# A nanobody against a mixed polar and hydrophobic site

A binder that covers hydrophobic side chains next to polar ones faces a chemical problem: it must exclude water from the former without leaving the latter short of hydrogen-bond partners. The DUF2250 domain-containing protein from Ignisphaera aggregans presented such a site, with leucines and isoleucines lying among amides and lysines. Every structure here, and every gain, loss or lack of change, was computed rather than measured.

Target: MSSKSKIISNVMAYVKDEELKSKLENLTPEEVKVLEYFIQNVSVGAIVAVRELKSLYRVEDPRHVIRRLIEKGLLEQGYGNYSLAKSLREALLSILLASKV

Starting nanobody: EVQLVESGGGLVQPGGSLRLSCVGSGRIFIFRSMGWYRQAPGQEPEFLARIPPSGRADYADSVKGRFTISRDLAKSTVYLQMDYLKPEDTAVYYCNAINILSGDEAWGQGTQVTVSS

In silico complex, binder last:
Amino acid sequence: MSSKSKIISNVMAYVKDEELKSKLENLTPEEVKVLEYFIQNVSVGAIVAVRELKSLYRVEDPRHVIRRLIEKGLLEQGYGNYSLAKSLREALLSILLASKV
Amino acid sequence: EVQLVESGGGLVQPGGSLRLSCVGSGRIFIFRSMGWYRQAPGQEPEFLARIPPSGRADYADSVKGRFTISRDLAKSTVYLQMDYLKPEDTAVYYCNAINILSGDEAWGQGTQVTVSS
């Protein structure tokens, strides 16, 4: 389990790609925090994401952490924004479709 | 986790209507199952309504047809429309959120509804 994240653990149960699961299991505490942010926000403008992660979430160097998550295939860089990777977005959809409560 | 604030309570006459609001911190109600409960003095808390991420609301039999839960995801707000109010509806009303990603629960501080002449 990566860094005691209930959110990441729940999402990981719906991830089919074993290599991606391995990366999810080996995140640093800052990577966990940033990934949780994007799991819950999905797609955020780059300026806004950096500002919020730094000021509200106390992530010292958000762009460095985001770049590492992109390199791991967990985030994607778009035009002026950062987004949760496609396979993680698909896992979220599966959670939403399965939710009864 | 999320912070919830209820508003819209007050004094209303029998047969009247009231709309409660519950505003959540952040913008992510899509991953939360939102609910309303009430508690009258000396009573156990009572479930009233729940709207899960799918949007298909569920209601306690005691309020079915009189109460309507809804949400505005853009405003991070959930509502409880209460019609045909009775004195027995007098209670403190609480908003509840279950984060479906973590299982964590959050509660508001409550808003008083009093139905009296």

The starting design was the first baseline, and it used all of its binding loops. CDR1 met target Gln40, Asn41, Leu92 and Leu96, CDR2 lay against the target's C-terminal end, and CDR3 spanned the helices bearing target Ile7 and Ile95.

## CDR3 between the helices

Trial 1 made the mutation L101T, which was predicted to diminish binding. Binder Leu101 had rested against target Ile7, Leu92 and Ile95, with its backbone hydrogen-bonded to Asn10. The threonine variant could not be placed reliably, which suggested that this baseline depended on the leucine's hydrophobic contacts.

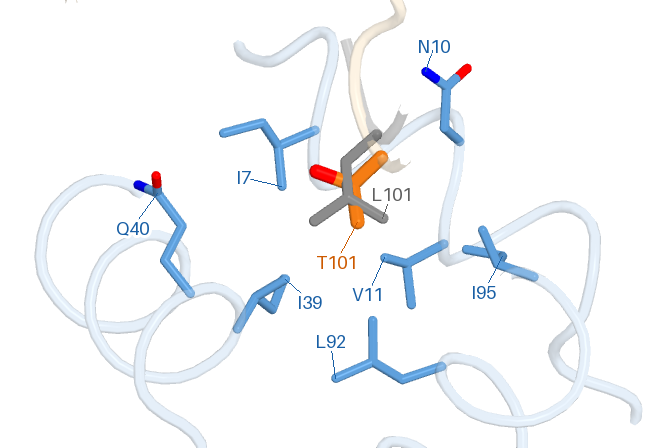
L101T is shown near target Ile7, Leu92 and Ile95, with the old side chain gray, the new one orange and target residues blue. The close-ups each come from a single predicted structure, whose polar contacts are dashed; only those that persist from model to model count as bonds in the text.

In trial 2, L101Y gave a far poorer predicted binder. No dependable binding geometry emerged, perhaps because a long, rigid aromatic side chain did not fit the space that leucine had occupied.

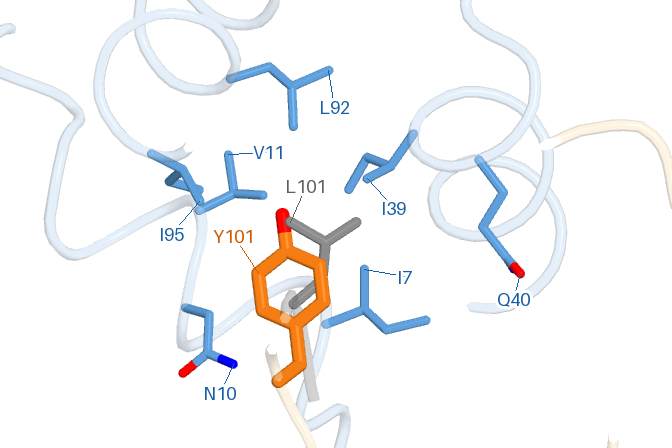
L101Y is shown among target Ile7, Asn10, Leu92 and Ile95.

Trial 3 combined I100T, L101P and S102D, and was far inferior by the score. Binder Ile100 had touched target Ile95, and binder Ser102 had touched target Lys6 and Ile7. The variant's position was uncertain. Lost hydrophobic surface and proline's constraint on the backbone were both plausible causes.

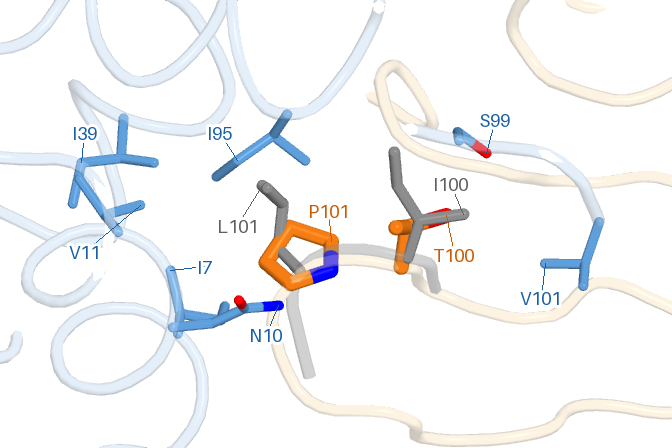
L101P and I100T are overlaid on the baseline pose near target Ile7, Asn10 and Ile95.

## The loops facing target Gln40 and Leu96

With F31I, I100L and S102T in trial 4, the modelled interface improved. In CDR1, Ile31 kept the phenylalanine's contacts with target Gln40 and Leu92 but gave up Leu96. In CDR3, Leu100 lay against target Leu96 and Ser99 instead of Ile95, while Thr102 kept target Ile7 and left Lys6. One loop thus appeared to take over surface vacated by the other, although no single mutation could be credited.

Elsewhere, binder Arg27 gained a hydrogen bond to target Tyr37, binder Ile98 replaced Pro52 against target Val101, and binder Leu101 lost target Ile7. This variant became the baseline.

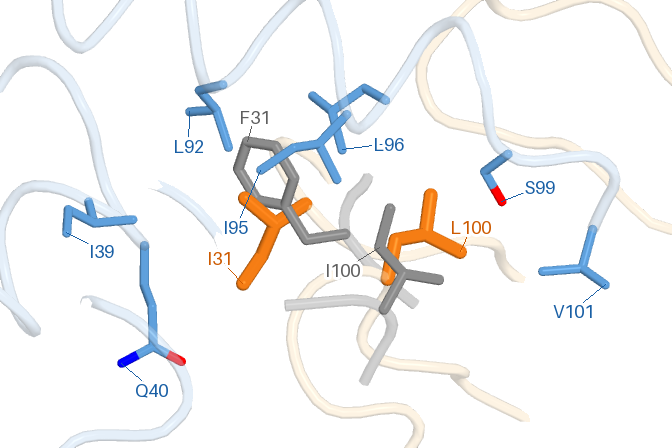
F31I and I100L are shown with target Gln40, Leu92, Leu96 and Ser99.

Trial 5 introduced I30Y, P53W and T102H, which were predicted to destabilize the complex severely. Binder Ile30 had contacted target Asn41 and Val42, Pro53 in CDR2 had grazed target Leu96, and binder Thr102 had met target Ile7. Each was replaced by a larger aromatic residue, so crowding was possible, but there was no trustworthy model to confirm it.

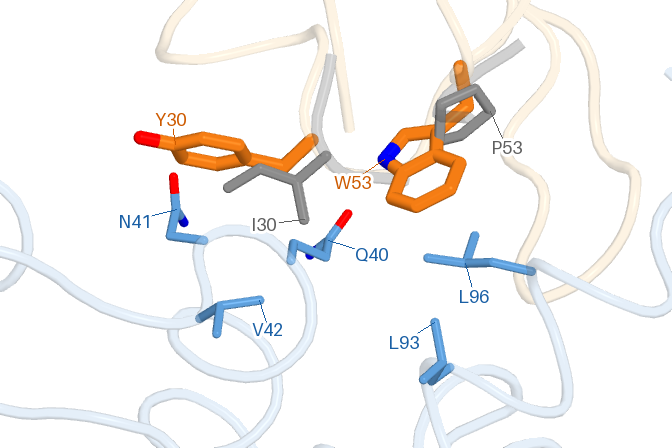
I30Y and P53W are shown near target Asn41, Val42 and Leu96.

I31V, D58R and T102S, tested in trial 6, produced a better predicted binder. The smaller binder Val31 stayed against target Gln40 but no longer reached Leu92. In CDR2, Arg58 brushed target Lys100, where the aspartate had made no lasting contact. The restored binder Ser102 touched target Ile7 and formed a backbone hydrogen bond to Lys6.

Binder Leu100 also reached target Val101, and binder Leu101 recovered target Ile7. Better seating of CDR3 may have explained the gain, and all three mutations were carried forward.

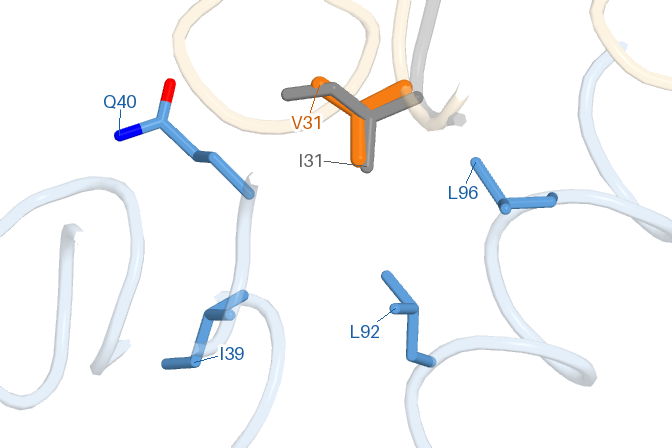
I31V is shown with target Ile39, Gln40, Leu92 and Leu96.

In trial 7, L100S made the modelled interface deteriorate sharply. Binder Leu100 had covered target Leu96, Ser99 and Val101, whereas serine only skimmed them. Closer contact between binder Pro53 and target Leu96 did not compensate. This single mutation implied that the position needed a nonpolar side chain long enough to reach the patch.

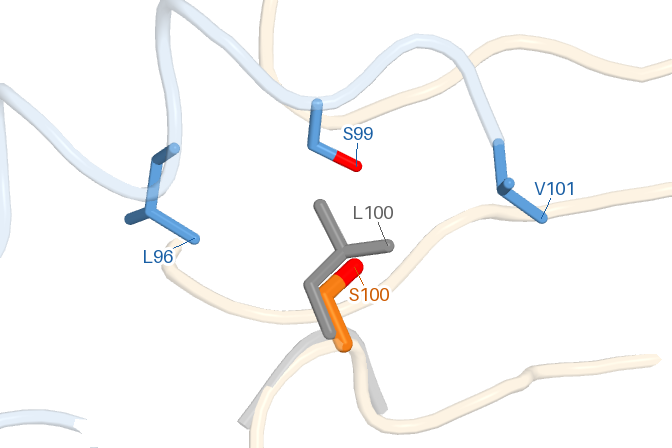
L100S is shown beside target Leu96, Ser99 and Val101.

Trial 8 tested N99L, which was predicted to diminish binding greatly. Asn99 in CDR3 had hydrogen-bonded to target Gln40, and the variant had no well-defined placement. Leucine is similar in size to asparagine but lacks its donor and acceptor, so the polar pairing was probably what mattered.

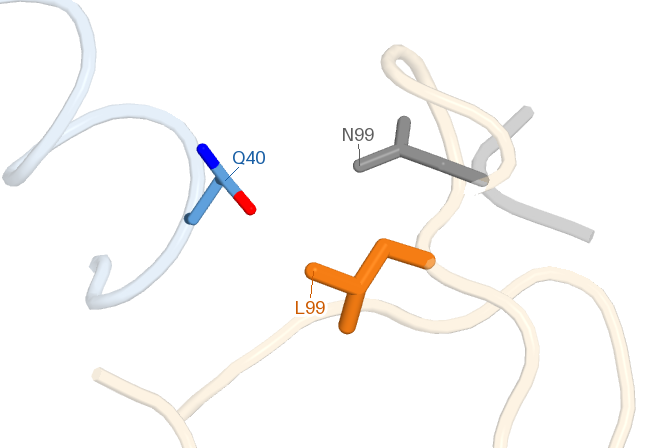
N99L is shown next to target Gln40.

## Around the target's C-terminal tail

The combination of R32S, P52G and I98V in trial 9 was far inferior by the score. Binder Arg32 had made only glancing contact with target Gln40, as had binder Pro52 and Ile98 with target Val101. These contacts did not explain so large a loss, and the variant yielded no reliable complex to inspect.

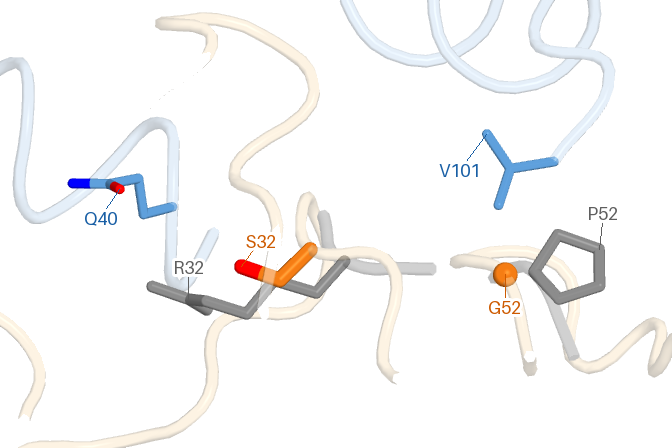
P52G and R32S are shown with target Gln40 and Val101.

Trial 10 made R58D, L100I and L101W, giving a much poorer predicted binder. Its orientation was unresolved. Binder Arg58 had scarcely reached target Lys100, but the replaced leucines had covered target Ile7, Leu92, Ile95, Leu96 and Val101. Tryptophan may have been too bulky, as suspected for tyrosine, though the accompanying mutations could also have contributed.

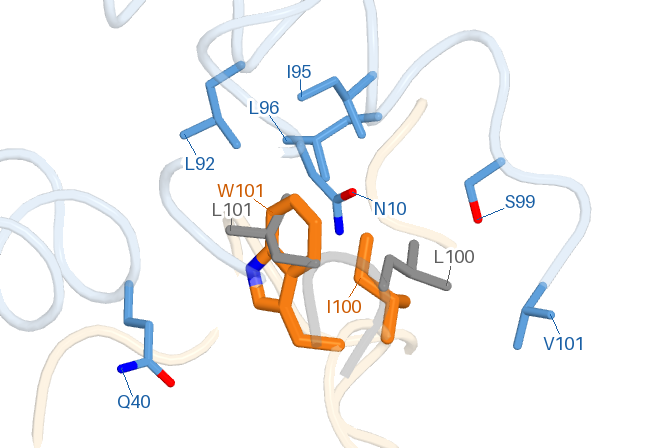
L101W and L100I are shown near target Leu92, Ile95, Leu96 and Val101.

V31F, P53L and L100A, in trial 11, were predicted to destabilize the complex strongly. Binder Phe31 exchanged target Gln40 for Leu92 and Leu96. Binder Leu53 spread over target Leu96, Ser99 and Val101, with a hydrogen bond between its backbone and that of Val101, and binder Asp104 gained a salt bridge to target Lys6.

However, binder Ala100 hardly reached the target, binder Ile30 left target Asn41, and binder Asn99 lost its hydrogen bond to target Gln40. Consistent with trials 7 and 8, the added contacts apparently could not replace those of binder Leu100 and Asn99.

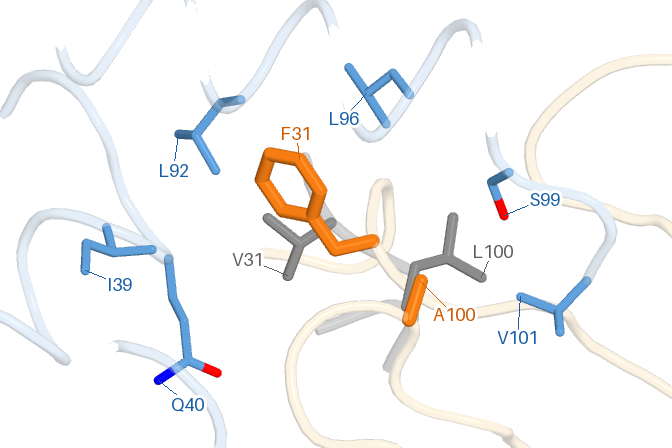
V31F and L100A are shown with target Gln40, Leu92, Leu96 and Val101.

In trial 12, P52S left predicted binding essentially unchanged. Binder Pro52 had only brushed target Val101, and serine made no persistent contact, so little seemed to depend on this side chain. The baseline kept proline.

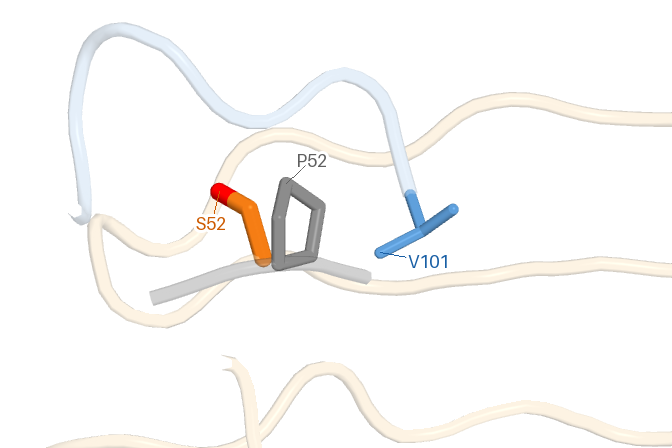
P52S is shown near target Val101.

Trial 13 combined I30R, S33P and L101I, and was predicted to diminish binding substantially. Binder Ile30 had lain against target Asn41, Ser33 in CDR1 had hydrogen-bonded to the backbone of target Val101, and binder Leu101 had bridged the helices. No credible arrangement was found for the variant. Proline lacks serine's hydroxyl, but that loss could not be separated from the added charge or the altered branching.

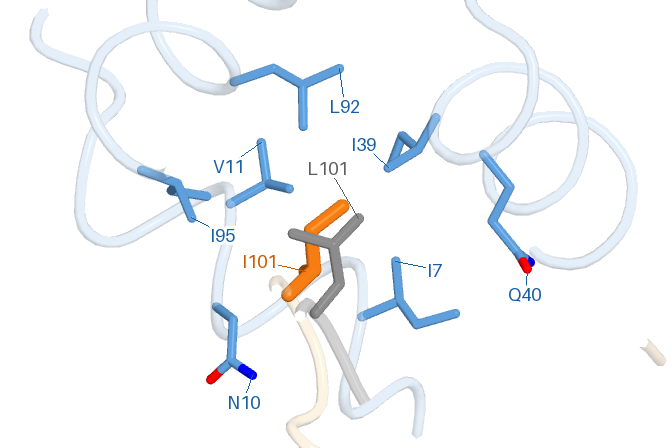
L101I is shown among target Ile7, Asn10, Leu92 and Ile95.

## Target Gln40 and the charged margins

Trial 14 applied L101T to the current baseline, and the mutation was predicted to boost binding. Binder Thr101 gave up target Leu92 and Ile95 but kept Ile7 and the backbone hydrogen bond to Asn10. It also met target Ile39 and hydrogen-bonded to Gln40, a combination suited to a side chain with both a methyl and a hydroxyl.

Binder Val31 now reached target Leu92, binder Ile98 took over target Val101 from binder Leu100, and binder Asp104 paired with target Lys6. The variant became the baseline. The same mutation had been unfavorable in trial 1, so its value evidently depended on the intervening changes at binder positions 31, 58 and 100, singly or together.

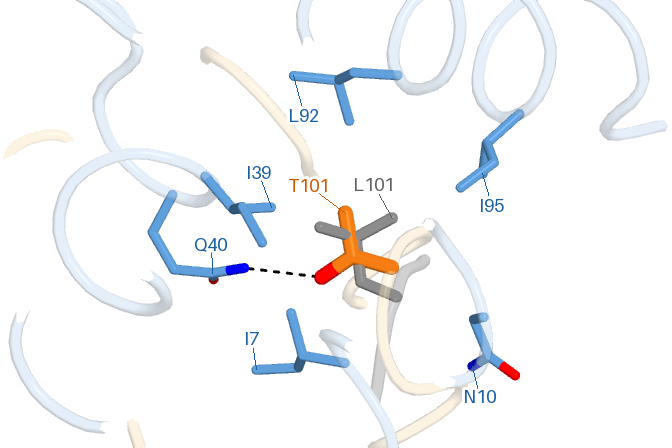
L101T is shown with target Ile7, Asn10, Ile39 and Gln40.

With V31F, N99H and D104R, trial 15 gave a far poorer predicted binder, whose placement was unreliable. Binder Val31 had contacted target Gln40 and Leu92, and binder Asn99 had hydrogen-bonded to the same glutamine. Rings may have crowded this region, while reversing the charge of binder Asp104 would have removed its attraction to target Lys6.

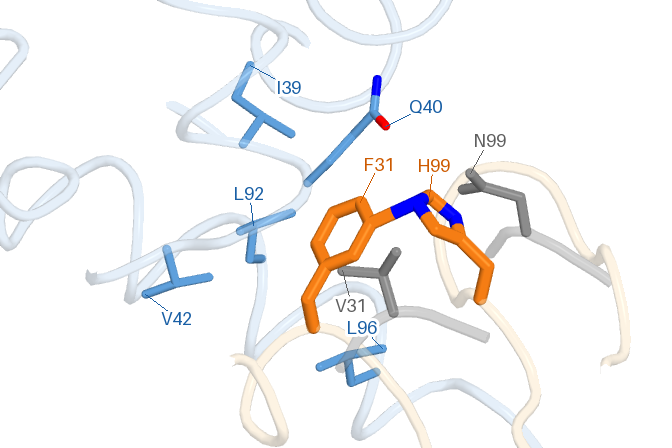
V31F and N99H are shown around target Gln40, Leu92 and Leu96.

In trial 16, R27V, I98K and S102G were predicted to destabilize the complex greatly. Arg27 in CDR1 had hydrogen-bonded to target Tyr37 and Asn41 and formed a salt bridge with target Glu52, none of which a valine side chain can do. Binder Ile98 had touched target Val101, and binder Ser102 had touched target Lys6 and Ile7. The variant had no convincing pose, and the loss could not be assigned to one mutation.

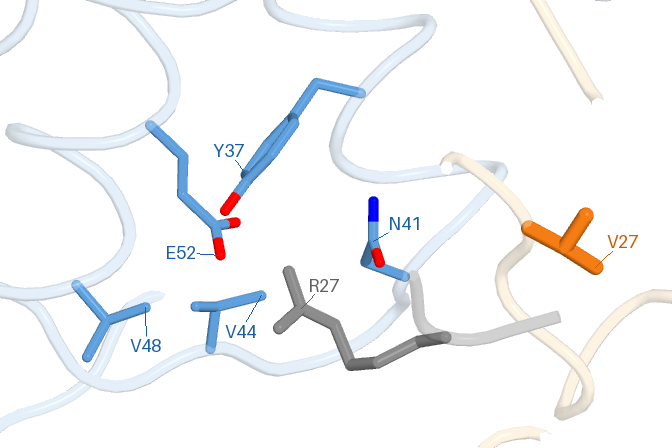
R27V is overlaid on the baseline pose near target Tyr37, Asn41 and Glu52.

## The interface as a whole

The best design came from trial 14. It differed from the start by F31V, D58R, I100L and L101T, was far superior by the score, and had a confidently modelled interface.

Final nanobody: EVQLVESGGGLVQPGGSLRLSCVGSGRIFIVRSMGWYRQAPGQEPEFLARIPPSGRARYADSVKGRFTISRDLAKSTVYLQMDYLKPEDTAVYYCNAINLTSGDEAWGQGTQVTVSS

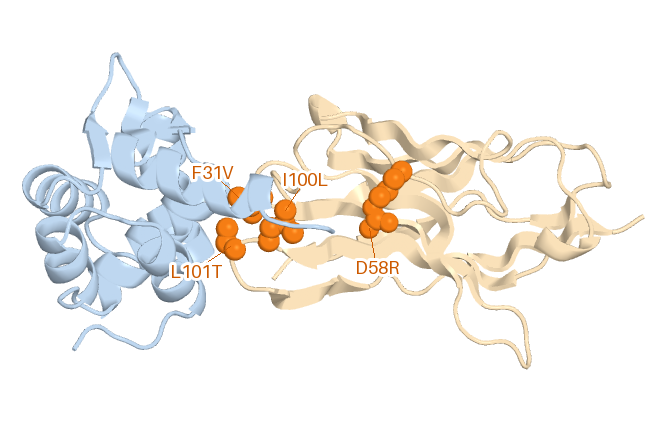
The final complex is shown with the target pale blue, the binder pale orange and the side chains from F31V, D58R, I100L and L101T as orange spheres.

The predictions favored a CDR3 that matched the site's mixed chemistry. Binder position 100 called for a sizeable aliphatic residue such as leucine against target Leu96 and Ser99, and binder position 99 for a hydrogen-bond partner to target Gln40. At binder position 101, threonine surpassed leucine only in the design carrying Val31, Arg58 and Leu100.

The favored design also had a compact aliphatic residue at binder position 31. It kept binder Arg27 against target Tyr37, Asn41 and Glu52, binder Ser33 and Ile98 at the target's tail, and binder Asp104 opposite target Lys6. These preferences were less certain, because the positions were changed only in combinations.

The predictions argued against aromatic bulk at binder position 101, small residues at 100 and a nonpolar residue at 99, and against gaining peripheral contacts at the expense of this central stretch of CDR3.